A tryptophan on one helix of the target, a HAD-IA family hydrolase from Rhodobacterales, is the landmark of this site, with other aromatic residues, a methionine and several acidic side chains nearby. Every structure and outcome here is computed, and nothing about binding has been measured.

Target sequence: MLKNVIFDFGNVLVRWEPYNALSDFFPSKSDMLAKFEEIEFFAWNTEQDRGRSWAEGFMWVADNHPNDADIFDAYYAKLQDAHRDPVEGMPNLVNELINSGVNVLGLTNAAEESFQAARTTVPQVDRMTDVLVSAREGLIKPSPEIFELCISRNELTASETLFVDDNKGNCEGAMAVGLKAHHFQNASTLTAQLIKEGLLTLA

Starting 72-residue minibinder: MDNRPPLSKKEVEQLVDRWKKLVPKYQKKLAELEKKGEKGKKEYEELKKEFKKVTKFYFKLLYFSLIYHLNN

The predicted pose of the binder on its target:
């Protein structure tokens, strides 16, 4: 009997689209992604999610990709644009869960700055029991420690808790500590599972 | 809108220290390339552009933190 739902943020509650922040630099998302591979943007961003400060992250950029520092700076200057859009259907779904008395939490791999941008698009953060942010804890999905911290801090029963994430590795990490997991595709398929589990009813 | 949080005093000091260590490295390399004359001219101009970008980047970070601390 499920009682709790833990939501990922990026591409579950809010779309993460760096191109929205960097469209002035690149004629297309494809060009941006090719450049991101060259400048190690995603690996750099993972360290920000792990808790490296933006200043230390930019010191790394100056050391390793000095000619592209303006791209990293522009991304951080426009983080709100990268987190502009909620995922279709999810604001209503999360509100329905909360209104029906389901215990709703968040667990996101994010730098502090990224989380603050994302929460502007996800006002439901203020209605959640708790939101764990990887950078605040120095722990990151799919490592078991961040799932275990979420469970212990909120006194959850793992077998009564559904973890929702678009990343298969994070879902596997959650299951390894006893959580149930839903590999997120869209609001419609999640809704179907929540109805099947008895957390929502057909209207 | 740039919503980066302020740097701590320690982070500002680290930023200044790192920039101070970078400047002589660039200056030495530029001087070496200048001695090559025409053979080093392309690389000299590329490195000079890089040094300008790095310097502008560090000044932006310091300015951002200075303005915050002056207002708070």
């Amino acid at each position: 009997m499920l009682k709790n739902v833990i939501f990922d943020f990026g591409n579950v509650l809010v779309r993460w689209e760096p191109y929205n922040a960097l469209s002035d630099f690149f004629p297309s998302k494809s060009d941006m992604l090719a450049k991101f591979e060259e400048i190690e943007f995603f690996a750099w961003n993972t360290e920000q999610d792990r808790g490296r400060s933006w200043a230390e992250g930019f010191m790394w950029v100056a050391d390793n990709h000095p000619n592209d520092a303006d791209i990293f700076d522009a991304y951080y200057a426009k983080l709100q644009d990268a987190h502009r859009d909620p995922v279709e259907g999810m604001p209503n779904l999360v509100n329905e869960l909360i209104n029906s008395g389901v215990n709703v939490l968040g667990l996101t791999n994010a730098a502090e700055e990224s989380f603050q941008a994302a929460r502007t698009t996800v006002p439901q953060v203020d209605r959640m029991t708790d939101v764990l942010v990887s950078a605040r804890e120095g722990l990151i999905k799919p490592s078991p420690e961040i799932f275990e911290l979420c469970i212990s801090r909120n006194e959850l029963t793992a077998s009564e808790t559904l973890f929702v994430d678009d990343n298969k590795g994070n879902c596997e990490g959650a299951m390894a500590v006893g959580l149930k997991a839903h590999h997120f595709q869209n609001a419609s398929t999640l809704t179907a599972q929540l109805i099947k589990e008895g957390l929502l009813t057909l209207a | 809108m740039d919503n980066r949080p302020p740097l701590s005093k320690k982070e500002v000091e680290q930023l200044v220290d790192r920039w101070k260590k970078l400047v002589p490295k660039y200056q030495k390399k530029l001087a070496e390339l200048e001695k090559k004359g025409e053979k080093g001219k392309k690389e000299y101009e590329e490195l000079k552009k890089e040094f300008k970008k790095v310097t502008k980047f560090y000044f932006k970070l310091l300015y951002f933190s200075l303005i915050y601390h002056l207002n708070n």

That tryptophan is W54. The binder's N-terminal loop lies against it, with R4 forming a salt bridge to target D73. Binder helix 1 crosses target A55 and M59, while helix 2 covers target F58, P66 and N67. Each step mutates the best binder so far, which we call the reference.

## Step 1: Positions 14 and 65

Q14->E with S65->A is inferior by the score. Binder Q14 rests on target M59, while binder S65 has no regular partner. The variant cannot be placed reliably on the target, so contacts cannot tell us which mutation is responsible.

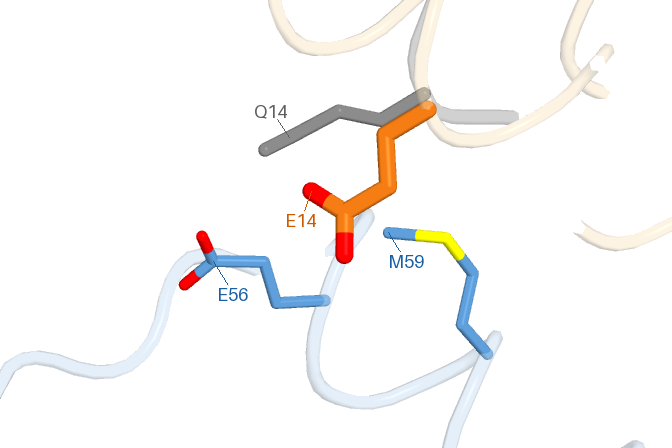
Q14->E near target E56 and M59, with the old side chain gray, the new one orange and target residues blue. In every panel, a dashed line is a polar contact in that particular model; a bond that most other predictions lack is treated as absent in the text.

## Step 2: Positions 15 and 60

L15->F and K60->R together are inferior by the score. In the reference, binder L15 touches target M59 and binder K60 pairs with target D73. Both mutations keep the chemical class but add bulk, which may fit poorly, though there is no trustworthy pose to check.

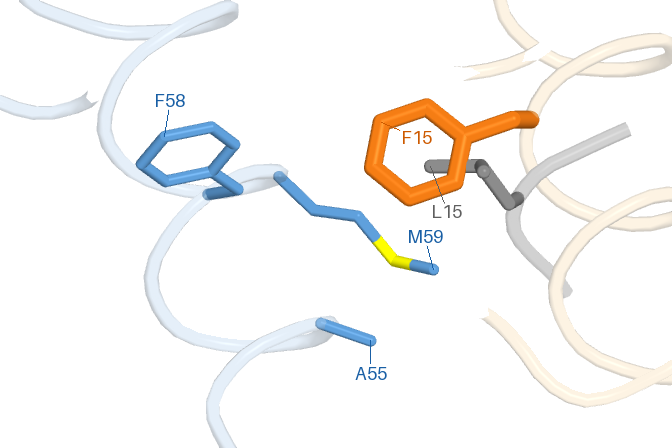
L15->F beside target A55, F58 and M59.

## Step 3: Positions 18 and 65

With R18->H and S65->A, the design is superior by the score and becomes the reference. Histidine keeps the packing on target M59 and replaces the salt bridge to target D63 with a hydrogen bond. Binder R4 gains a hydrogen bond to the backbone of target D73, while binder F57 leaves target A62. A compact polar side chain may suit position 18, but A65, though off the interface, could contribute by favoring the binder's helix.

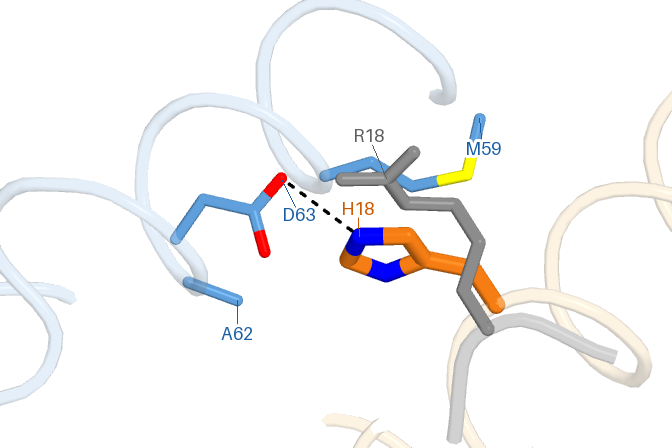
R18->H with target M59, A62 and D63.

## Step 4: Positions 4 and 53

The pair R4->M and K53->M is inferior by the score. Binder M4 still touches target W54 but loses arginine's contacts with target Y76 and D73. Binder M53 only grazes the surface where lysine donated a hydrogen bond to the backbone of target N67. Losing either polar anchor could explain the result.

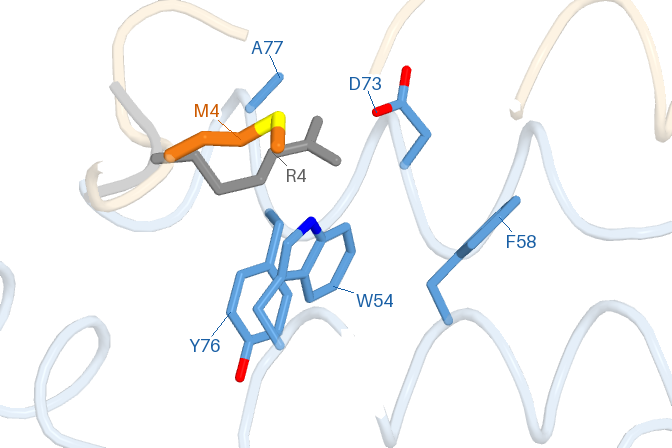
R4->M among target W54, F58, D73, Y76 and A77.

## Step 5: Positions 4 and 50

R4->V with E50->S is far inferior by the score. Serine keeps the hydrogen bond to target N67, with less packing. Valine still meets target W54 and Y76 but offers nothing to the carboxylate of target D73, and binder P5 and L7 each lose an interaction with that tryptophan. The lost arginine is the natural suspect, although it is not changed alone.

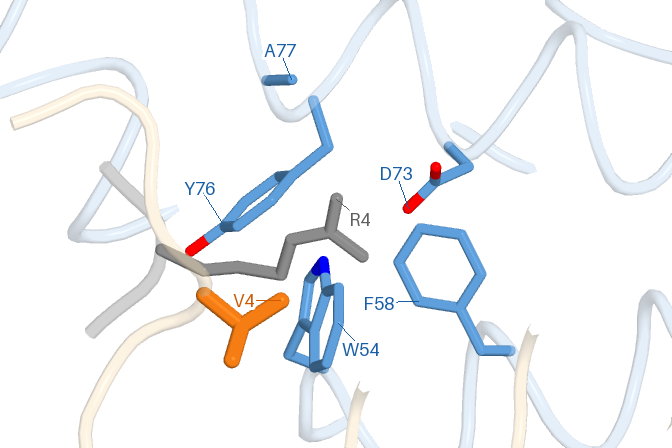
R4->V facing target W54, D73 and Y76.

## Step 6: Positions 22 and 54

Combining L22->I and V54->R gives a design far inferior by the score, with no dependable pose. Binder L22 only skims target A62 and D63, whereas binder V54 sits on target P66. A long, charged arginine is probably a poor substitute at this small nonpolar contact.

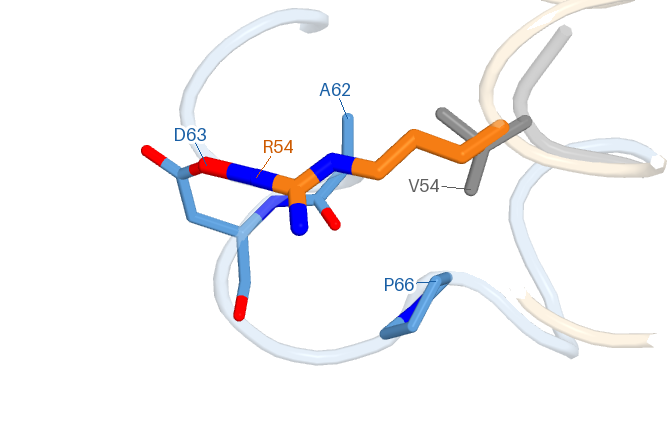
V54->R near target A62, D63 and P66.

## Step 7: Positions 19 and 56

W19->F plus K56->R is superior by the score, and both are carried forward. Neither position holds a steady target contact before or after, so any effect is presumably indirect. Binder N3 gains backbone-directed hydrogen bonds to target A77 and L79 and packs against the latter, while binder R4 and P5 each give up a hydrogen bond.

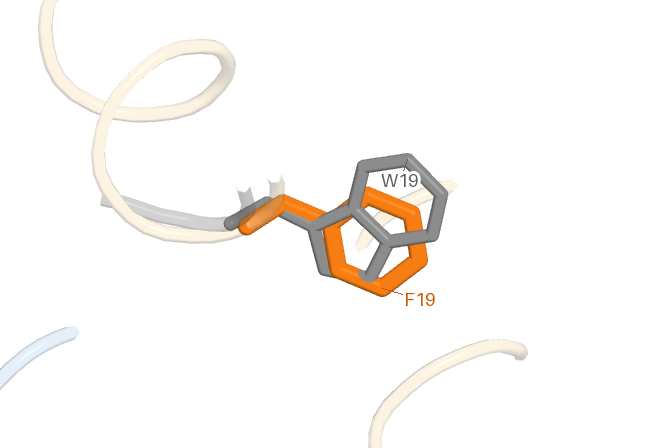
W19->F, with no target residue close enough to draw.

## Step 8: Positions 2, 3, 16 and 72

The set D2->E, N3->Y, V16->Y and N72->R is far inferior by the score. In the reference, binder D2 touches target A77, and binder N3 hydrogen-bonds to the target backbone at A77, L79 and Q80. The other two positions lie off the interface. Tyrosine may be too large for asparagine's close polar fit, but four mutations and an uncertain pose leave the cause open.

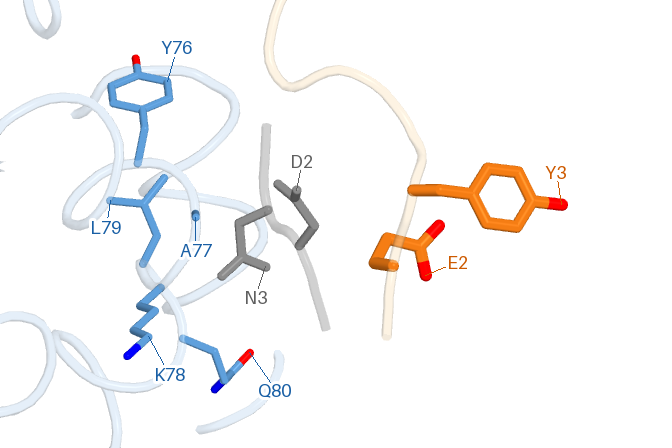
N3->Y and D2->E, laid onto the earlier pose, along target residues Y76 to Q80.

## Step 9: Positions 4 and 61

R4->Q with L61->A proves far inferior by the score, and no convincing complex emerges. Glutamine lacks the charge with which binder R4 pairs with target D73. Alanine removes most of the side chain that binder L61 lays on target W54 and F58. Either loss could be costly.

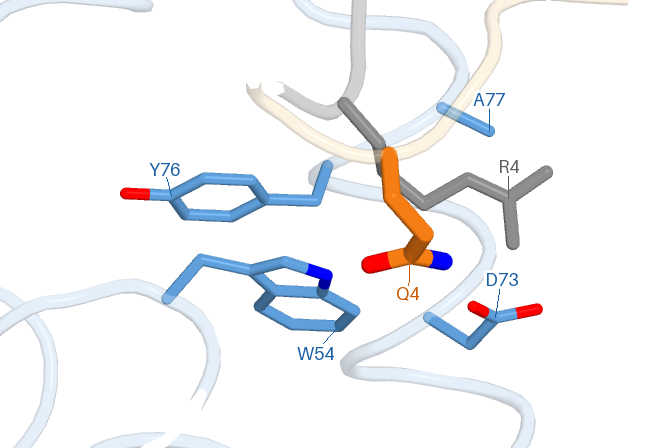
R4->Q, laid onto the earlier pose, with target W54, D73, Y76 and A77.

## Step 10: Position 26

Y26->L alone is far inferior by the score. The tyrosine merely brushes target P66, leucine makes no lasting contact, and binder Q14 comes off target M59. Such small changes hardly explain so large a drop. The ring may help hold the binder's helices in position.

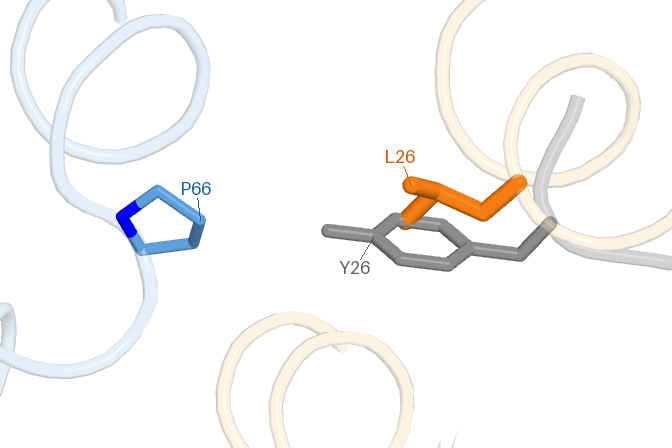
Y26->L near target P66.

## Step 11: Positions 9, 55, 59 and 67

K9->P, T55->S, F59->L and I67->L leave the design about level by the score, and the reference stands. None of these binder positions engages the target steadily in either form, which probably explains the tolerance.

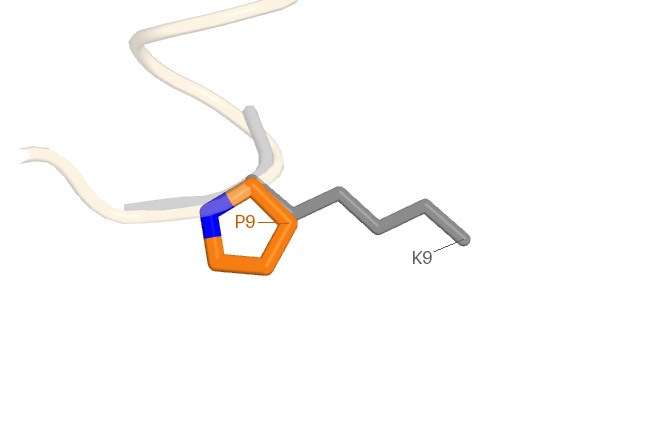
K9->P, with no target residue near enough to show.

## Step 12: Positions 7 and 57

With L7->K and F57->Q, the design is far inferior by the score and has no reliable placement. In the reference, binder L7 lies on target W54, and binder F57 spans target F58, A69, D70 and D73. Making both side chains polar likely removes hydrophobic packing from the loop and helix 2 at once.

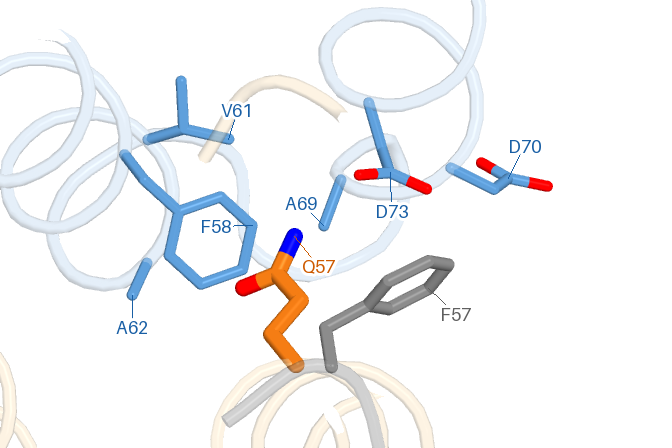
F57->Q, laid onto the earlier pose, among target F58, V61, A62, A69, D70 and D73.

## Step 13: Position 18

H18->N is superior by the score and gives the new reference. Asparagine stays on target M59 but drops the hydrogen bond to target D63. Elsewhere, binder P5 gains a backbone hydrogen bond to target Y76 and packing on target L79, and binder E11 bonds to the backbone of target W54. The benefit seems to come from this reseating of the binder.

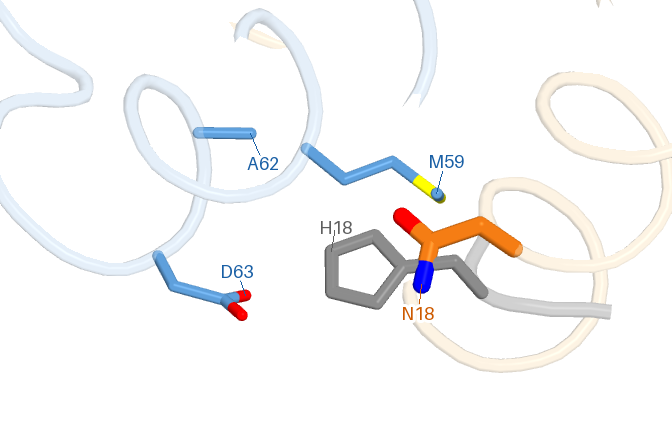
H18->N beside target M59, A62 and D63.

## Step 14: Positions 18 and 55

N18->H with T55->S is far inferior by the score. Histidine recovers its bond to target D63, binder S55 stays off the interface, and binder K53 gains a salt bridge to target D70. However, binder P5 leaves target L79, and binder E11 loses its bonds to the backbone of target W54 and A55. These losses apparently outweigh the gains.

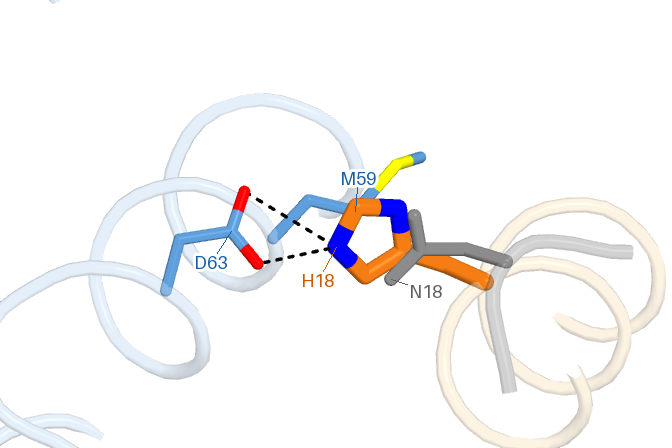
N18->H with target M59 and D63.

## Step 15: Positions 14 and 18

Q14->E and N18->H together are far inferior by the score. Where glutamine rested on target A55, glutamate sits close to target E56, and the like charges should repel. Histidine again bonds to target D63, but the contacts that binder P5 and E11 gained in step 13 disappear. Both effects may count.

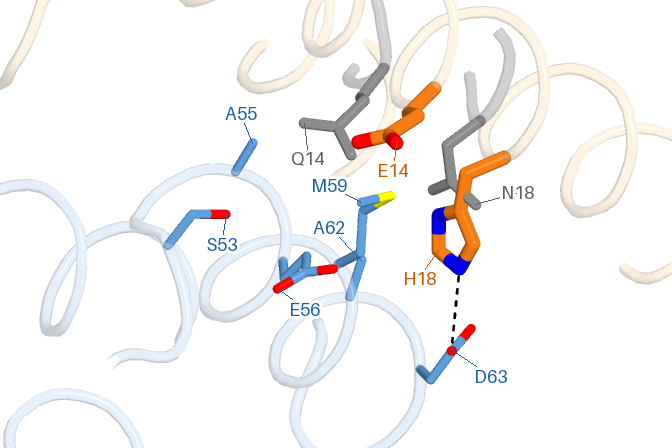
N18->H and Q14->E near target A55, E56, M59 and D63.

## Step 16: Positions 14, 18, 19 and 49

The combination Q14->E, N18->H, F19->W and K49->E is superior by the score, and all four enter the reference. Binder E14 now lightly touches target S53, A55 and M59, without the close approach to target E56. Binder H18 bonds to target D63 while binder P5 and E11 keep their contacts, although binder K53 loses its hydrogen bond to target N67.

Only F19->W and K49->E separate this design from step 15, so one or both make the difference. Neither has a steady target contact, which suggests an effect on the binder's shape or seating.

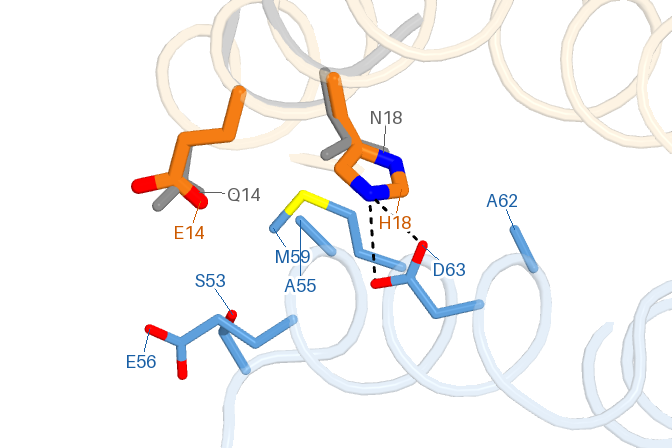
Q14->E and N18->H with target S53, A55, E56, M59 and D63.

## Step 17: Positions 5 and 11

P5->Y with E11->K is far inferior by the score. Tyrosine abandons proline's contacts with target Y76 and L79, touching target E112 and making backbone hydrogen bonds to target W54 and E113. Lysine gains a salt bridge to target E56 but loses glutamate's hydrogen bonds to the target backbone. Binder L7 and F57 also shed contacts, and binder E14 approaches target E56 again. The new ion pair appears too little to repay this shift.

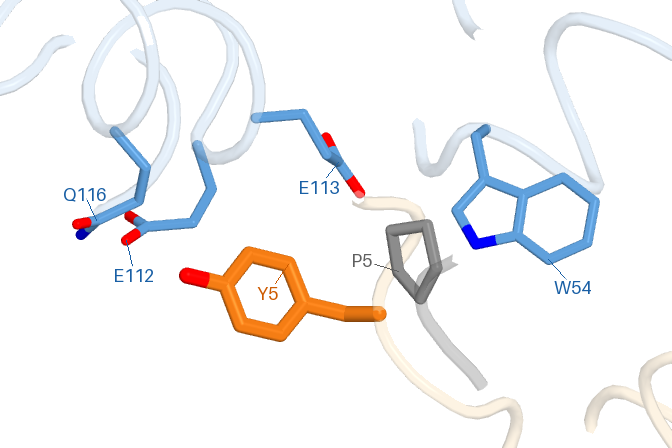
P5->Y, with the old binder laid onto the new pose, near target W54, E112, E113 and Q116.

## Step 18: Positions 15 and 50

L15->Y and E50->D yield a design far inferior by the score, whose pose is unresolved. In the reference, binder L15 meets target A55 and binder E50 lies along target P66 and N67. Tyrosine may crowd the first contact, and the shorter aspartate may fall short of the second.

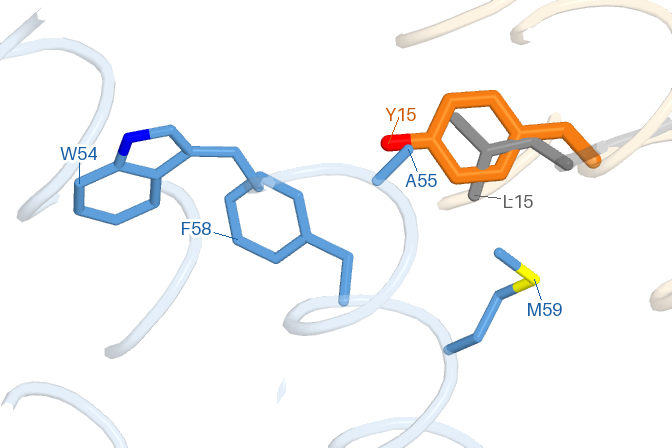
L15->Y beside target W54, A55, F58 and M59.

## What this target wants

The best design is that of step 16, far superior to the start by the score and with a confidently predicted interface. Its net mutations are Q14->E, R18->H, K49->E, K56->R and S65->A.

Final sequence: MDNRPPLSKKEVEELVDHWKKLVPKYQKKLAELEKKGEKGKKEYEELKEEFKKVTRFYFKLLYFALIYHLNN

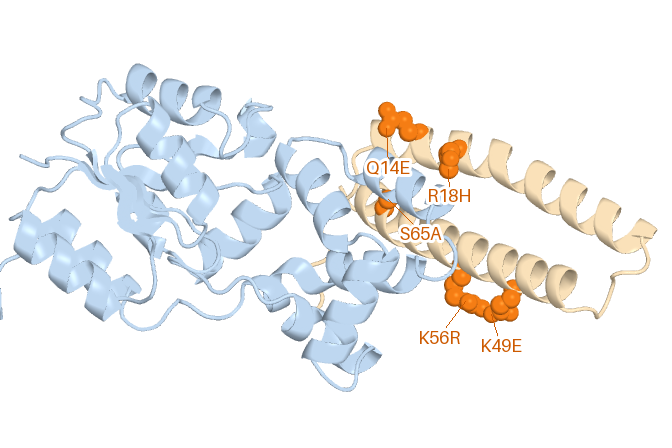
The final complex, with the target pale blue, the binder pale orange and side chains that differ from the start as orange spheres.

The predictions favor positive charge beside target D73, supplied by binder R4 and K60. In the binder's loop, they favor a compact proline at 5 and a leucine at 7 against target Y76, with a small polar N3 beside target Q80. On helix 1, they favor a glutamate at 11 to accept hydrogen bonds from the backbone of target W54 and A55, and a leucine at 15. Binder position 18 suits a modest polar side chain over target M59, either histidine or asparagine depending on the rest of the sequence.

Helix 2 supplies a hydrophobic face, with binder F57 and L61 on target F58, binder Y58 on target A62 and binder V54 on target P66. The long side chains of binder E50 and K53 line the edge at target N67.

The predictions disfavor designs that remove the charge of binder R4, put aromatics at 5 or 15, reverse the charge at 11, or shrink the hydrophobic face or make it polar, though all of these come from combined mutations. Glutamate at 14 seems acceptable when it stays clear of target E56. Residues with little or no target contact also deserve care: replacing binder Y26 with leucine is costly on its own, and changes away from the interface can decide whether the same interface mutations lower or raise predicted binding.